How does a binder grip a surface that is greasy in places and charged in others? Nonpolar side chains gain from burial, while charges and exposed backbone give up water only if offered a suitable partner. Here a nanobody meets that problem on the helices, strands and loops of an archaeal DUF4258 domain-containing protein.

Target sequence: MQCEFQPSKHAKSQMVLRGISKREVLDCILKGAKRLQGKKVIGIFGKLEVVFWKRPCHYYIITTYWR

Starting nanobody: DVQLVESGGGLVQPGGSLRLSCAYSGSTSSIMWIDWYRQAPGKERELVAGIYSSVSSSADSTNYADSVKGRFTISRDSAKNTVYLQMNSLKPEDTAVYYCNANELRGVSIYEYWGQGTQVTVSS

Folding the sequences together gives this model.
Amino acid sequence: MQCEFQPSKHAKSQMVLRGISKREVLDCILKGAKRLQGKKVIGIFGKLEVVFWKRPCHYYIITTYWR
Amino acid sequence: DVQLVESGGGLVQPGGSLRLSCAYSGSTSSIMWIDWYRQAPGKERELVAGIYSSVSSSADSTNYADSVKGRFTISRDSAKNTVYLQMNSLKPEDTAVYYCNANELRGVSIYEYWGQGTQVTVSS
């Protein structure tokens, strides 16, 4: 089942501003090291961090930035 | 496609232990996001534990629901394509169907897969 990828308005702006691609965010989510911070998941892959909420088949991207 | 098969469920007394297995196949990648969820009758599925690979580290990342921390341990044997959930100090409130859930990245799409579940019943 193909899942929903939903960046917030803020995350979309950060992706444009910092030159972060959808693929890089997805790599961070699926291949990166993960830790919990309250209800959020923080993924780290290379120098990229992505803060997101994960529900069954739904990935809501809160923000993303270079470390 | 990824396929998941859970096993190891059963009936156990309070304070007992069980080890669940999630055997996965069809993946060409050693890097997967694999979760255990559970669902009690009349309730929504809830996350129990997750294990996540990292290409920048040989160690997997793990995460646990507060209700199971210190009692449950998730682990992976990549050679056997299997994820385990070791459940210790079981309580009646752990009674549920336990589901394995995997997420796979293909191109720029995320695909999700579920097993059929295995029943865990904790009762005296």

Residues are numbered sequentially along each chain, not by an antibody scheme. Every structure and outcome below is a computed prediction, untested by experiment. Each trial makes one replacement in the nanobody and is compared with the best design so far.

Trial 1. What does Tyr52Gly, in CDR2, do?

Prediction: Predicted binding is essentially unchanged, so the starting design stays. Tyrosine lies against target Lys34, whereas glycine makes no lasting contact. Binder Trp33 and Val55 lose some interactions, while binder Met32 reaches target Leu30. The aromatic ring appears dispensable.

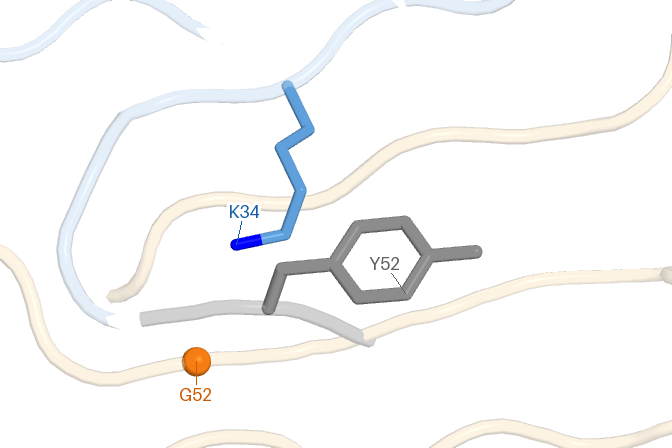
Tyr52Gly beside target Lys34, with the old side chain gray, the new one orange and target residues blue. Dashes in these pictures mark polar contacts in a single prediction; only those that persist from model to model count as bonds in the text.

Trial 2. How does Asn103Gln, in CDR3, fare?

Prediction: It leaves predicted binding about the same and is not kept. Both amides hydrogen-bond to target Tyr59, and the longer glutamine also rests against it. Extra reach alone seems to offer little.

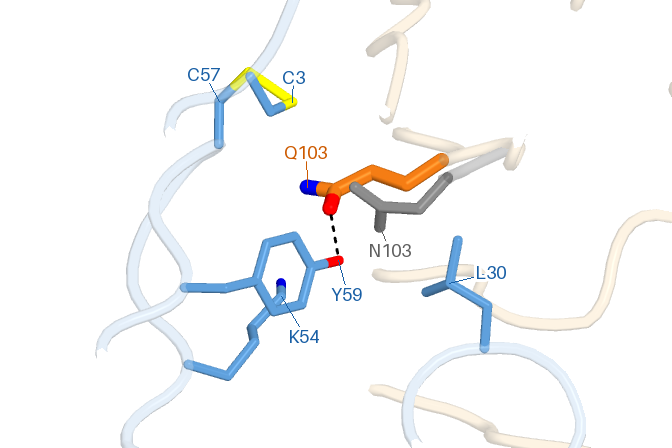
Asn103Gln with target Lys54, Cys57 and Tyr59.

Trial 3. What follows from Ile110Ser, also in CDR3?

Prediction: Predicted binding is greatly reduced. Isoleucine forms a backbone-to-backbone hydrogen bond with target Cys3 and nestles among Cys3, Leu26, Leu30 and Tyr59. The serine variant cannot be placed reliably, perhaps because a small polar side chain leaves this hydrophobic pocket unfilled.

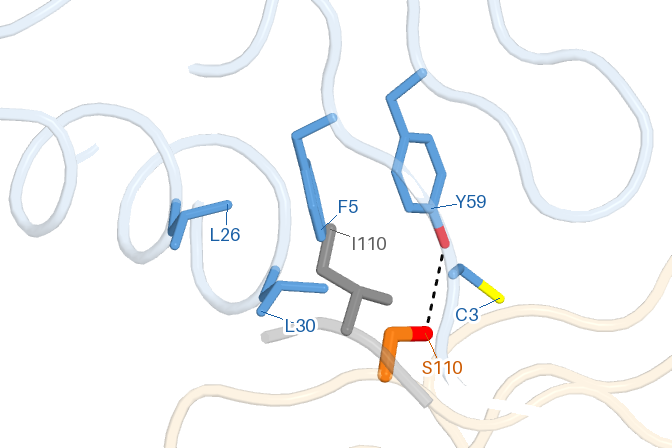
Ile110Ser with target Cys3, Leu26, Leu30 and Tyr59.

Trial 4. What is the effect of Leu105Glu in CDR3?

Prediction: The replacement reduces predicted binding. Leucine covers Leu26 and Leu30 on the target's helix. With glutamate the binder's position is uncertain, but a carboxylate would plausibly suit that greasy patch poorly.

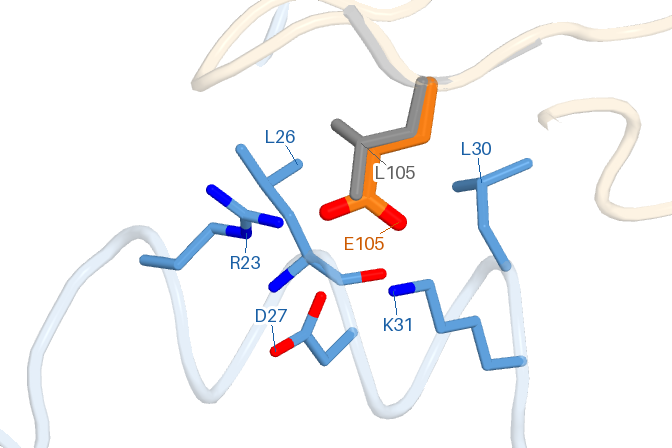
Leu105Glu near target Leu26, Asp27 and Leu30, with the variant superimposed on the earlier pose.

Trial 5. And Val108Leu, in the same loop?

Prediction: Predicted binding is improved, and this becomes the best design so far. Valine touches target Arg23. Leucine also reaches target Leu26, and its backbone hydrogen-bonds to target Lys22. Binder Ser53 and Ser54 gain hydrogen bonds too, though binder Glu112 loses some contact. The longer side chain probably covers the helix better.

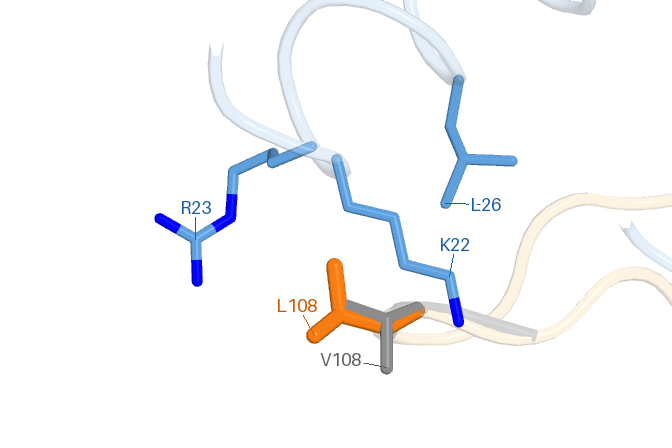
Val108Leu with target Lys22, Arg23 and Leu26.

Trial 6. What does Ser54Asp do in CDR2?

Prediction: Predicted binding is reduced. Serine hydrogen-bonds to the backbone of target Lys31 and Ala33. Aspartate still touches target Gly32 and Ala33 but loses those bonds, and the bond from binder Ser53 to target Lys34 goes too. Unlike a hydroxyl, a carboxylate cannot donate to backbone carbonyls, which may explain the cost.

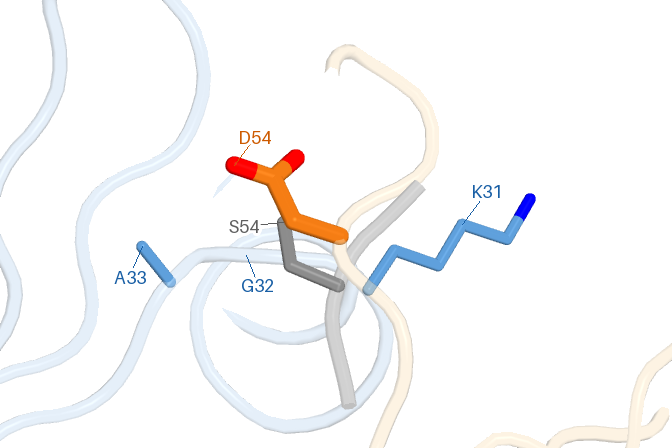
Ser54Asp with target Lys31, Gly32 and Ala33.

Trial 7. How does the charge reversal Glu112Lys, in CDR3, turn out?

Prediction: It greatly reduces predicted binding. Glutamate pairs its backbone with that of target Met1 and leans on target Cys57. The lysine variant has no dependable modelled position. Repulsion from nearby target Lys54 and Arg55 is a possible cause.

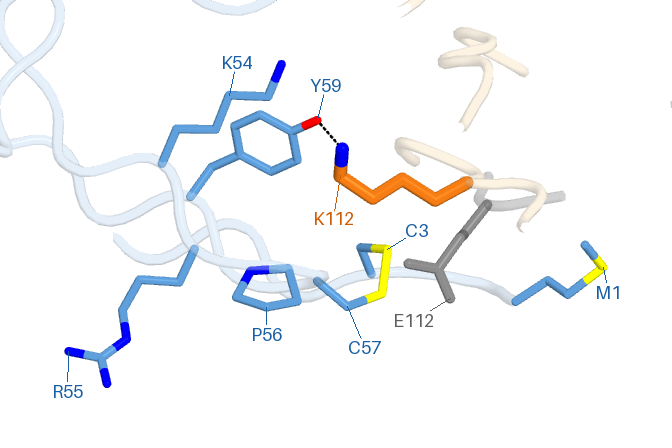
Glu112Lys with target Met1, Lys54, Arg55 and Cys57.

Trial 8. What comes of Ser56Asp in CDR2?

Prediction: Predicted binding is practically unchanged, and serine stays. Either residue touches target Phe45, and the surrounding contacts hold. The charge may be tolerated because it remains exposed to water.

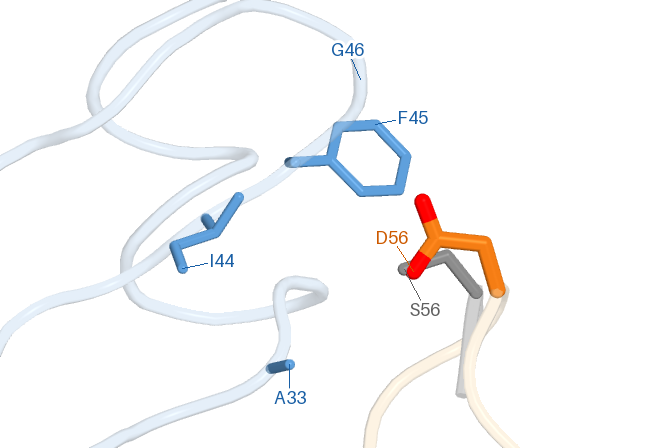
Ser56Asp near target Ile44, Phe45 and Gly46.

Trial 9. What about Ser53Glu, also in CDR2?

Prediction: Here predicted binding is reduced. The serine's backbone hydrogen-bonds to target Lys34, while glutamate finds no stable partner. Binder Ser54 and Val55 also lose hydrogen bonds to the target's backbone, suggesting that a larger side chain unsettles the loop.

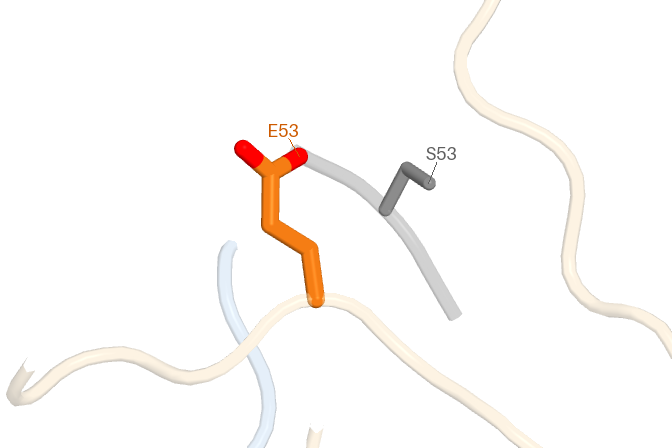
Ser53Glu, with no target residue close enough to draw.

Trial 10. What does Ile110Phe do?

Prediction: Predicted binding is sharply reduced. Phenylalanine keeps the backbone bond to target Cys3 and the contacts with Leu26 and Tyr59, but trades side-chain contact with target Cys3 and Leu30 for Phe5 and Ile29. Taken with the serine result, this suggests that the pocket selects for shape as well as greasiness.

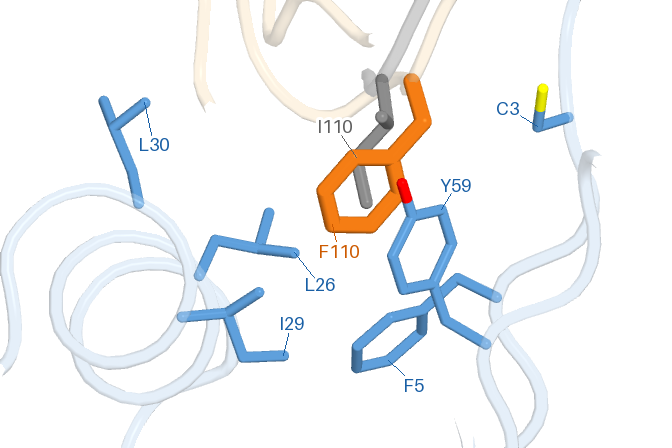
Ile110Phe with target Cys3, Phe5, Leu26, Ile29, Leu30 and Tyr59.

Trial 11. How does Asn103Glu fare?

Prediction: It improves predicted binding and joins Leu108 in the best design so far. Glutamate keeps the hydrogen bond to target Tyr59 and adds a salt bridge with target Lys54, a hydrogen bond to the Cys57 backbone, and close contact with Cys3 and Tyr59. Similarly sized glutamine brought no gain in the starting design, so the charge probably makes the difference.

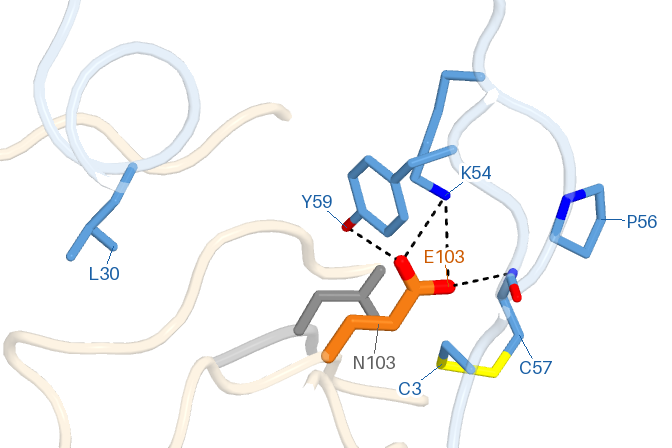
Asn103Glu with target Cys3, Lys54, Cys57 and Tyr59.

Trial 12. With Glu103 in place, what does Ile110Phe do?

Prediction: Predicted binding is again greatly reduced. The ring preserves isoleucine's contacts with target Cys3, Leu26 and Tyr59 and adds Ile29. Elsewhere, binder Tyr52, Ser53 and Leu108 lose their respective contacts with target Leu36, Lys34 and Lys22. Accommodating the ring may strain the wider fit.

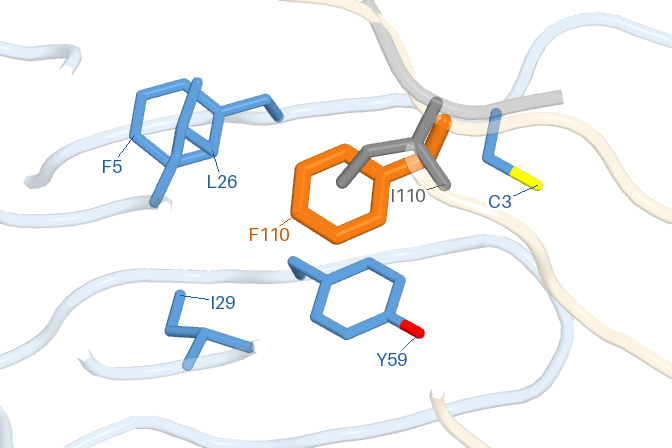
Ile110Phe with target Cys3, Leu26, Ile29 and Tyr59.

Trial 13. What is the effect of Ser29Gly in CDR1?

Prediction: This replacement reduces predicted binding. Serine only grazes target Leu30, and glycine has no persistent contact. Nearby, binder Met32 leaves target Ile29 while binder Trp33 gains contacts. These changes do not clearly explain the result, though glycine may make the loop too flexible.

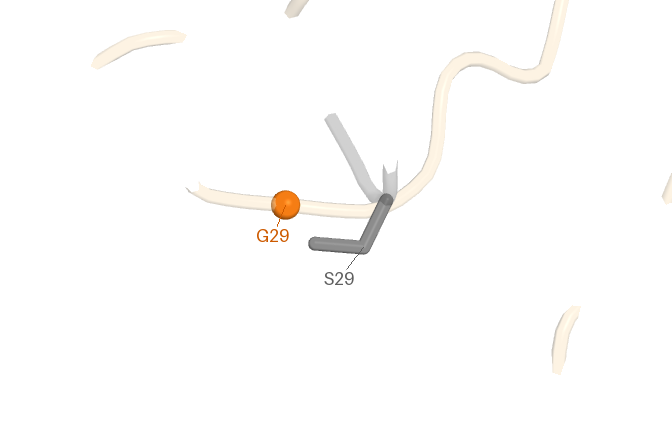
Ser29Gly, with no target residue within drawing range.

Trial 14. What follows from Tyr52Thr?

Prediction: Predicted binding is improved, and Thr52 is carried forward with Glu103 and Leu108. Both tyrosine and threonine lie against target Lys34 and Leu36, so the contacts do not explain the gain. Since glycine was neutral earlier, threonine may offer useful contact without unnecessary bulk.

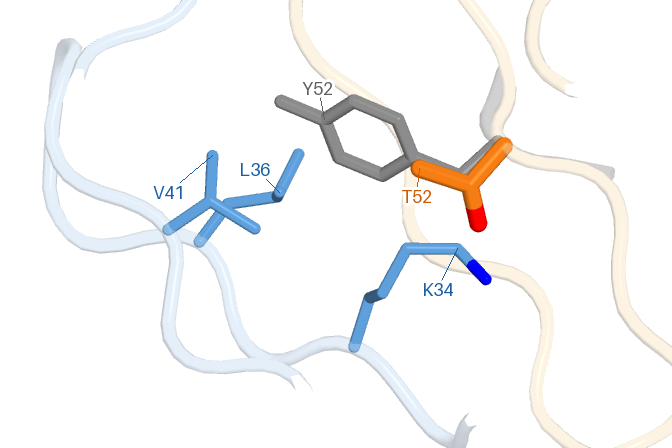
Tyr52Thr with target Lys34, Leu36 and Val41.

Trial 15. How does Tyr111Arg, in CDR3, turn out?

Prediction: Predicted binding is about unchanged, so tyrosine remains. Its ring rests on target Gln2, whereas arginine merely brushes target Met1, Gln2 and Cys3. Binder Ser109 also loses its hydrogen bond to Gln2. These interactions apparently contribute little.

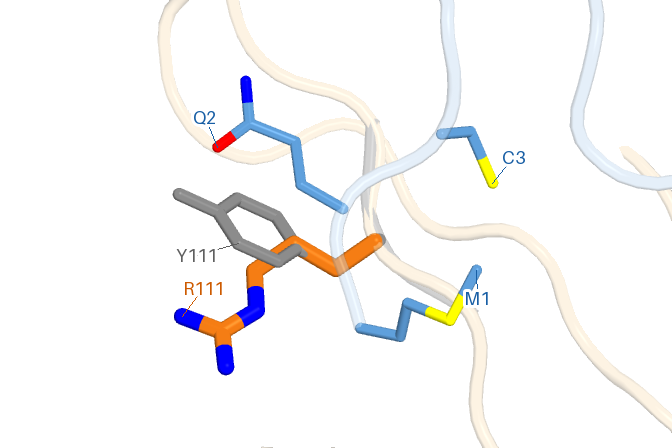
Tyr111Arg with target Met1, Gln2 and Cys3.

Trial 16. What does Ser29Val do?

Prediction: It leaves predicted binding essentially unchanged and is not adopted. Valine, like serine, only skims target Leu30. Given the glycine result, having a side chain here may matter more than its polarity.

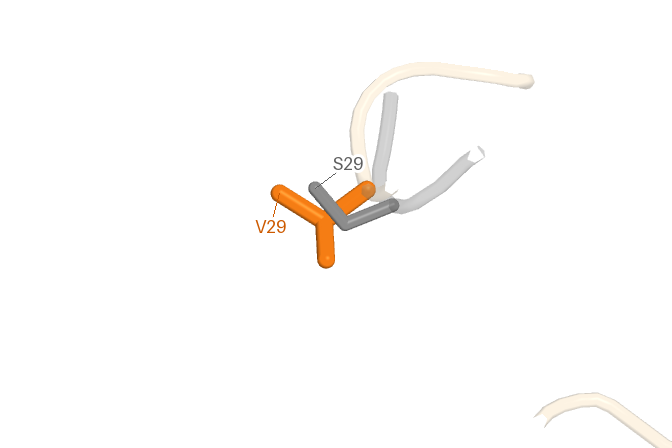
Ser29Val, with no target residue near enough to show.

Trial 17. What comes of Trp33Ile in CDR1?

Prediction: Predicted binding is greatly reduced. Tryptophan spans Leu36, Val41, Phe52, Lys54 and Tyr59 on the target's strands. Isoleucine reaches only target Leu30, and the binder shifts. A salt bridge from binder Asp35 to target Lys54 appears but does not compensate. This broad surface seems to need the large, flat ring.

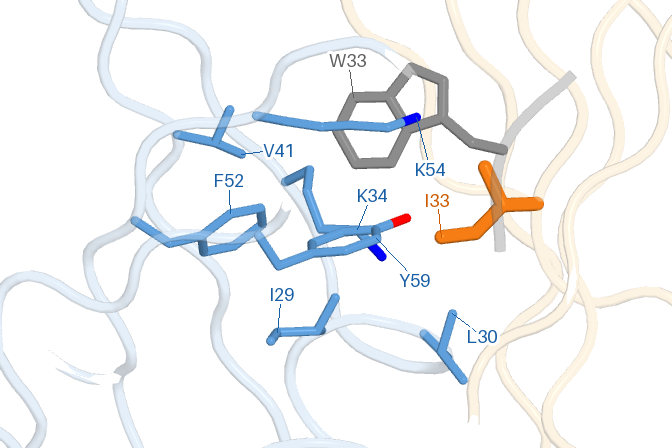
Trp33Ile with target Leu30, Val41, Phe52, Lys54 and Tyr59.

Trial 18. And Ser53Ile?

Prediction: With isoleucine, predicted binding is reduced. The backbone bond to target Lys34 disappears with nothing in its place, the binder moves, and its Trp33 loses target Val41 and Phe52. Charged and nonpolar replacements both cost here, suggesting that the loop favors serine's small size.

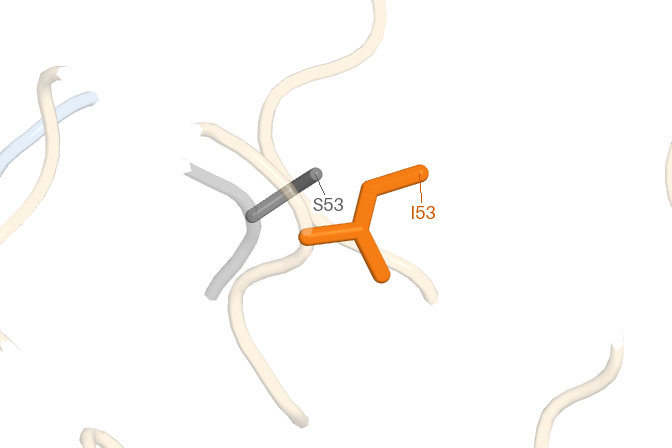
Ser53Ile, with the old binder overlaid on the new pose and no target residue close enough to draw.

Trial 19. How does Leu108Ile fare?

Prediction: Predicted binding is effectively unchanged, and leucine stays. Both isomers touch target Lys22, Arg23 and Leu26 and make the backbone hydrogen bond to Lys22. Side-chain size seems to count for more than branching here.

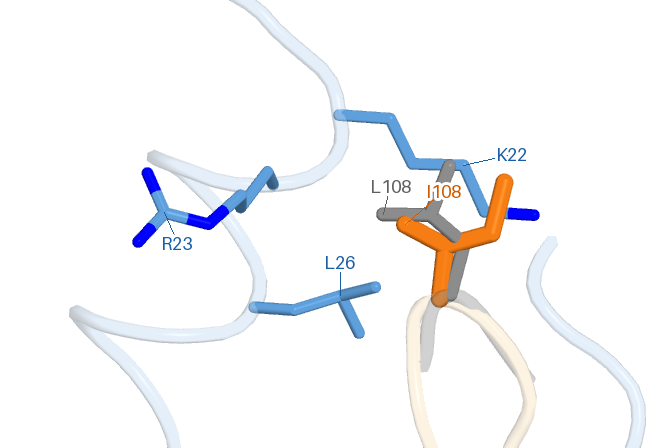
Leu108Ile with target Lys22, Arg23 and Leu26.

The best design overall is Tyr52Thr + Asn103Glu + Val108Leu. Its predicted binding is greatly improved over the start, and its interface is modelled with confidence.

Final nanobody: DVQLVESGGGLVQPGGSLRLSCAYSGSTSSIMWIDWYRQAPGKERELVAGITSSVSSSADSTNYADSVKGRFTISRDSAKNTVYLQMNSLKPEDTAVYYCNAEELRGLSIYEYWGQGTQVTVSS

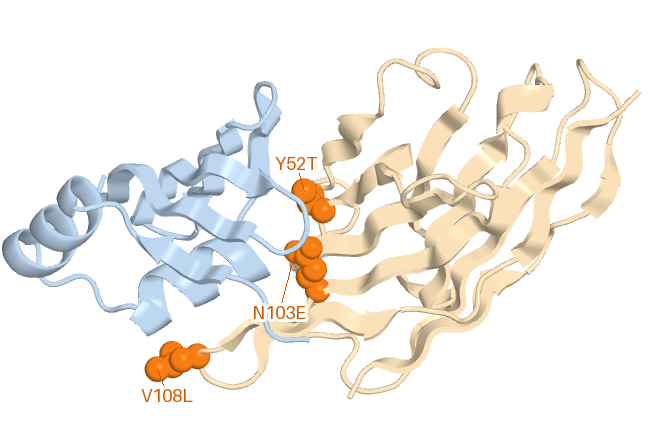
The final complex, with the target pale blue, the binder pale orange and side chains that differ from the start as orange spheres.

For this target, the predictions favor well-fitted hydrophobic anchors. Binder position 33 wants tryptophan across the target's strands, and position 110 wants isoleucine among target Cys3, Leu26 and Tyr59. The target's helix is best covered by leucine at binder position 105 and leucine or isoleucine at 108.

Among polar residues, they favor glutamate at binder position 103, paired with target Lys54, and retaining Glu112. In CDR2, compact side chains do best: threonine at 52, against target Lys34 and Leu36, and serine at 53 and 54. Binder positions 56 and 111 tolerate the charged replacements tried.

The predictions argue against shrinking Trp33, against either serine or phenylalanine at 110, and against acids at 54 or 105, lysine at 112, bulk at 53 and glycine at 29.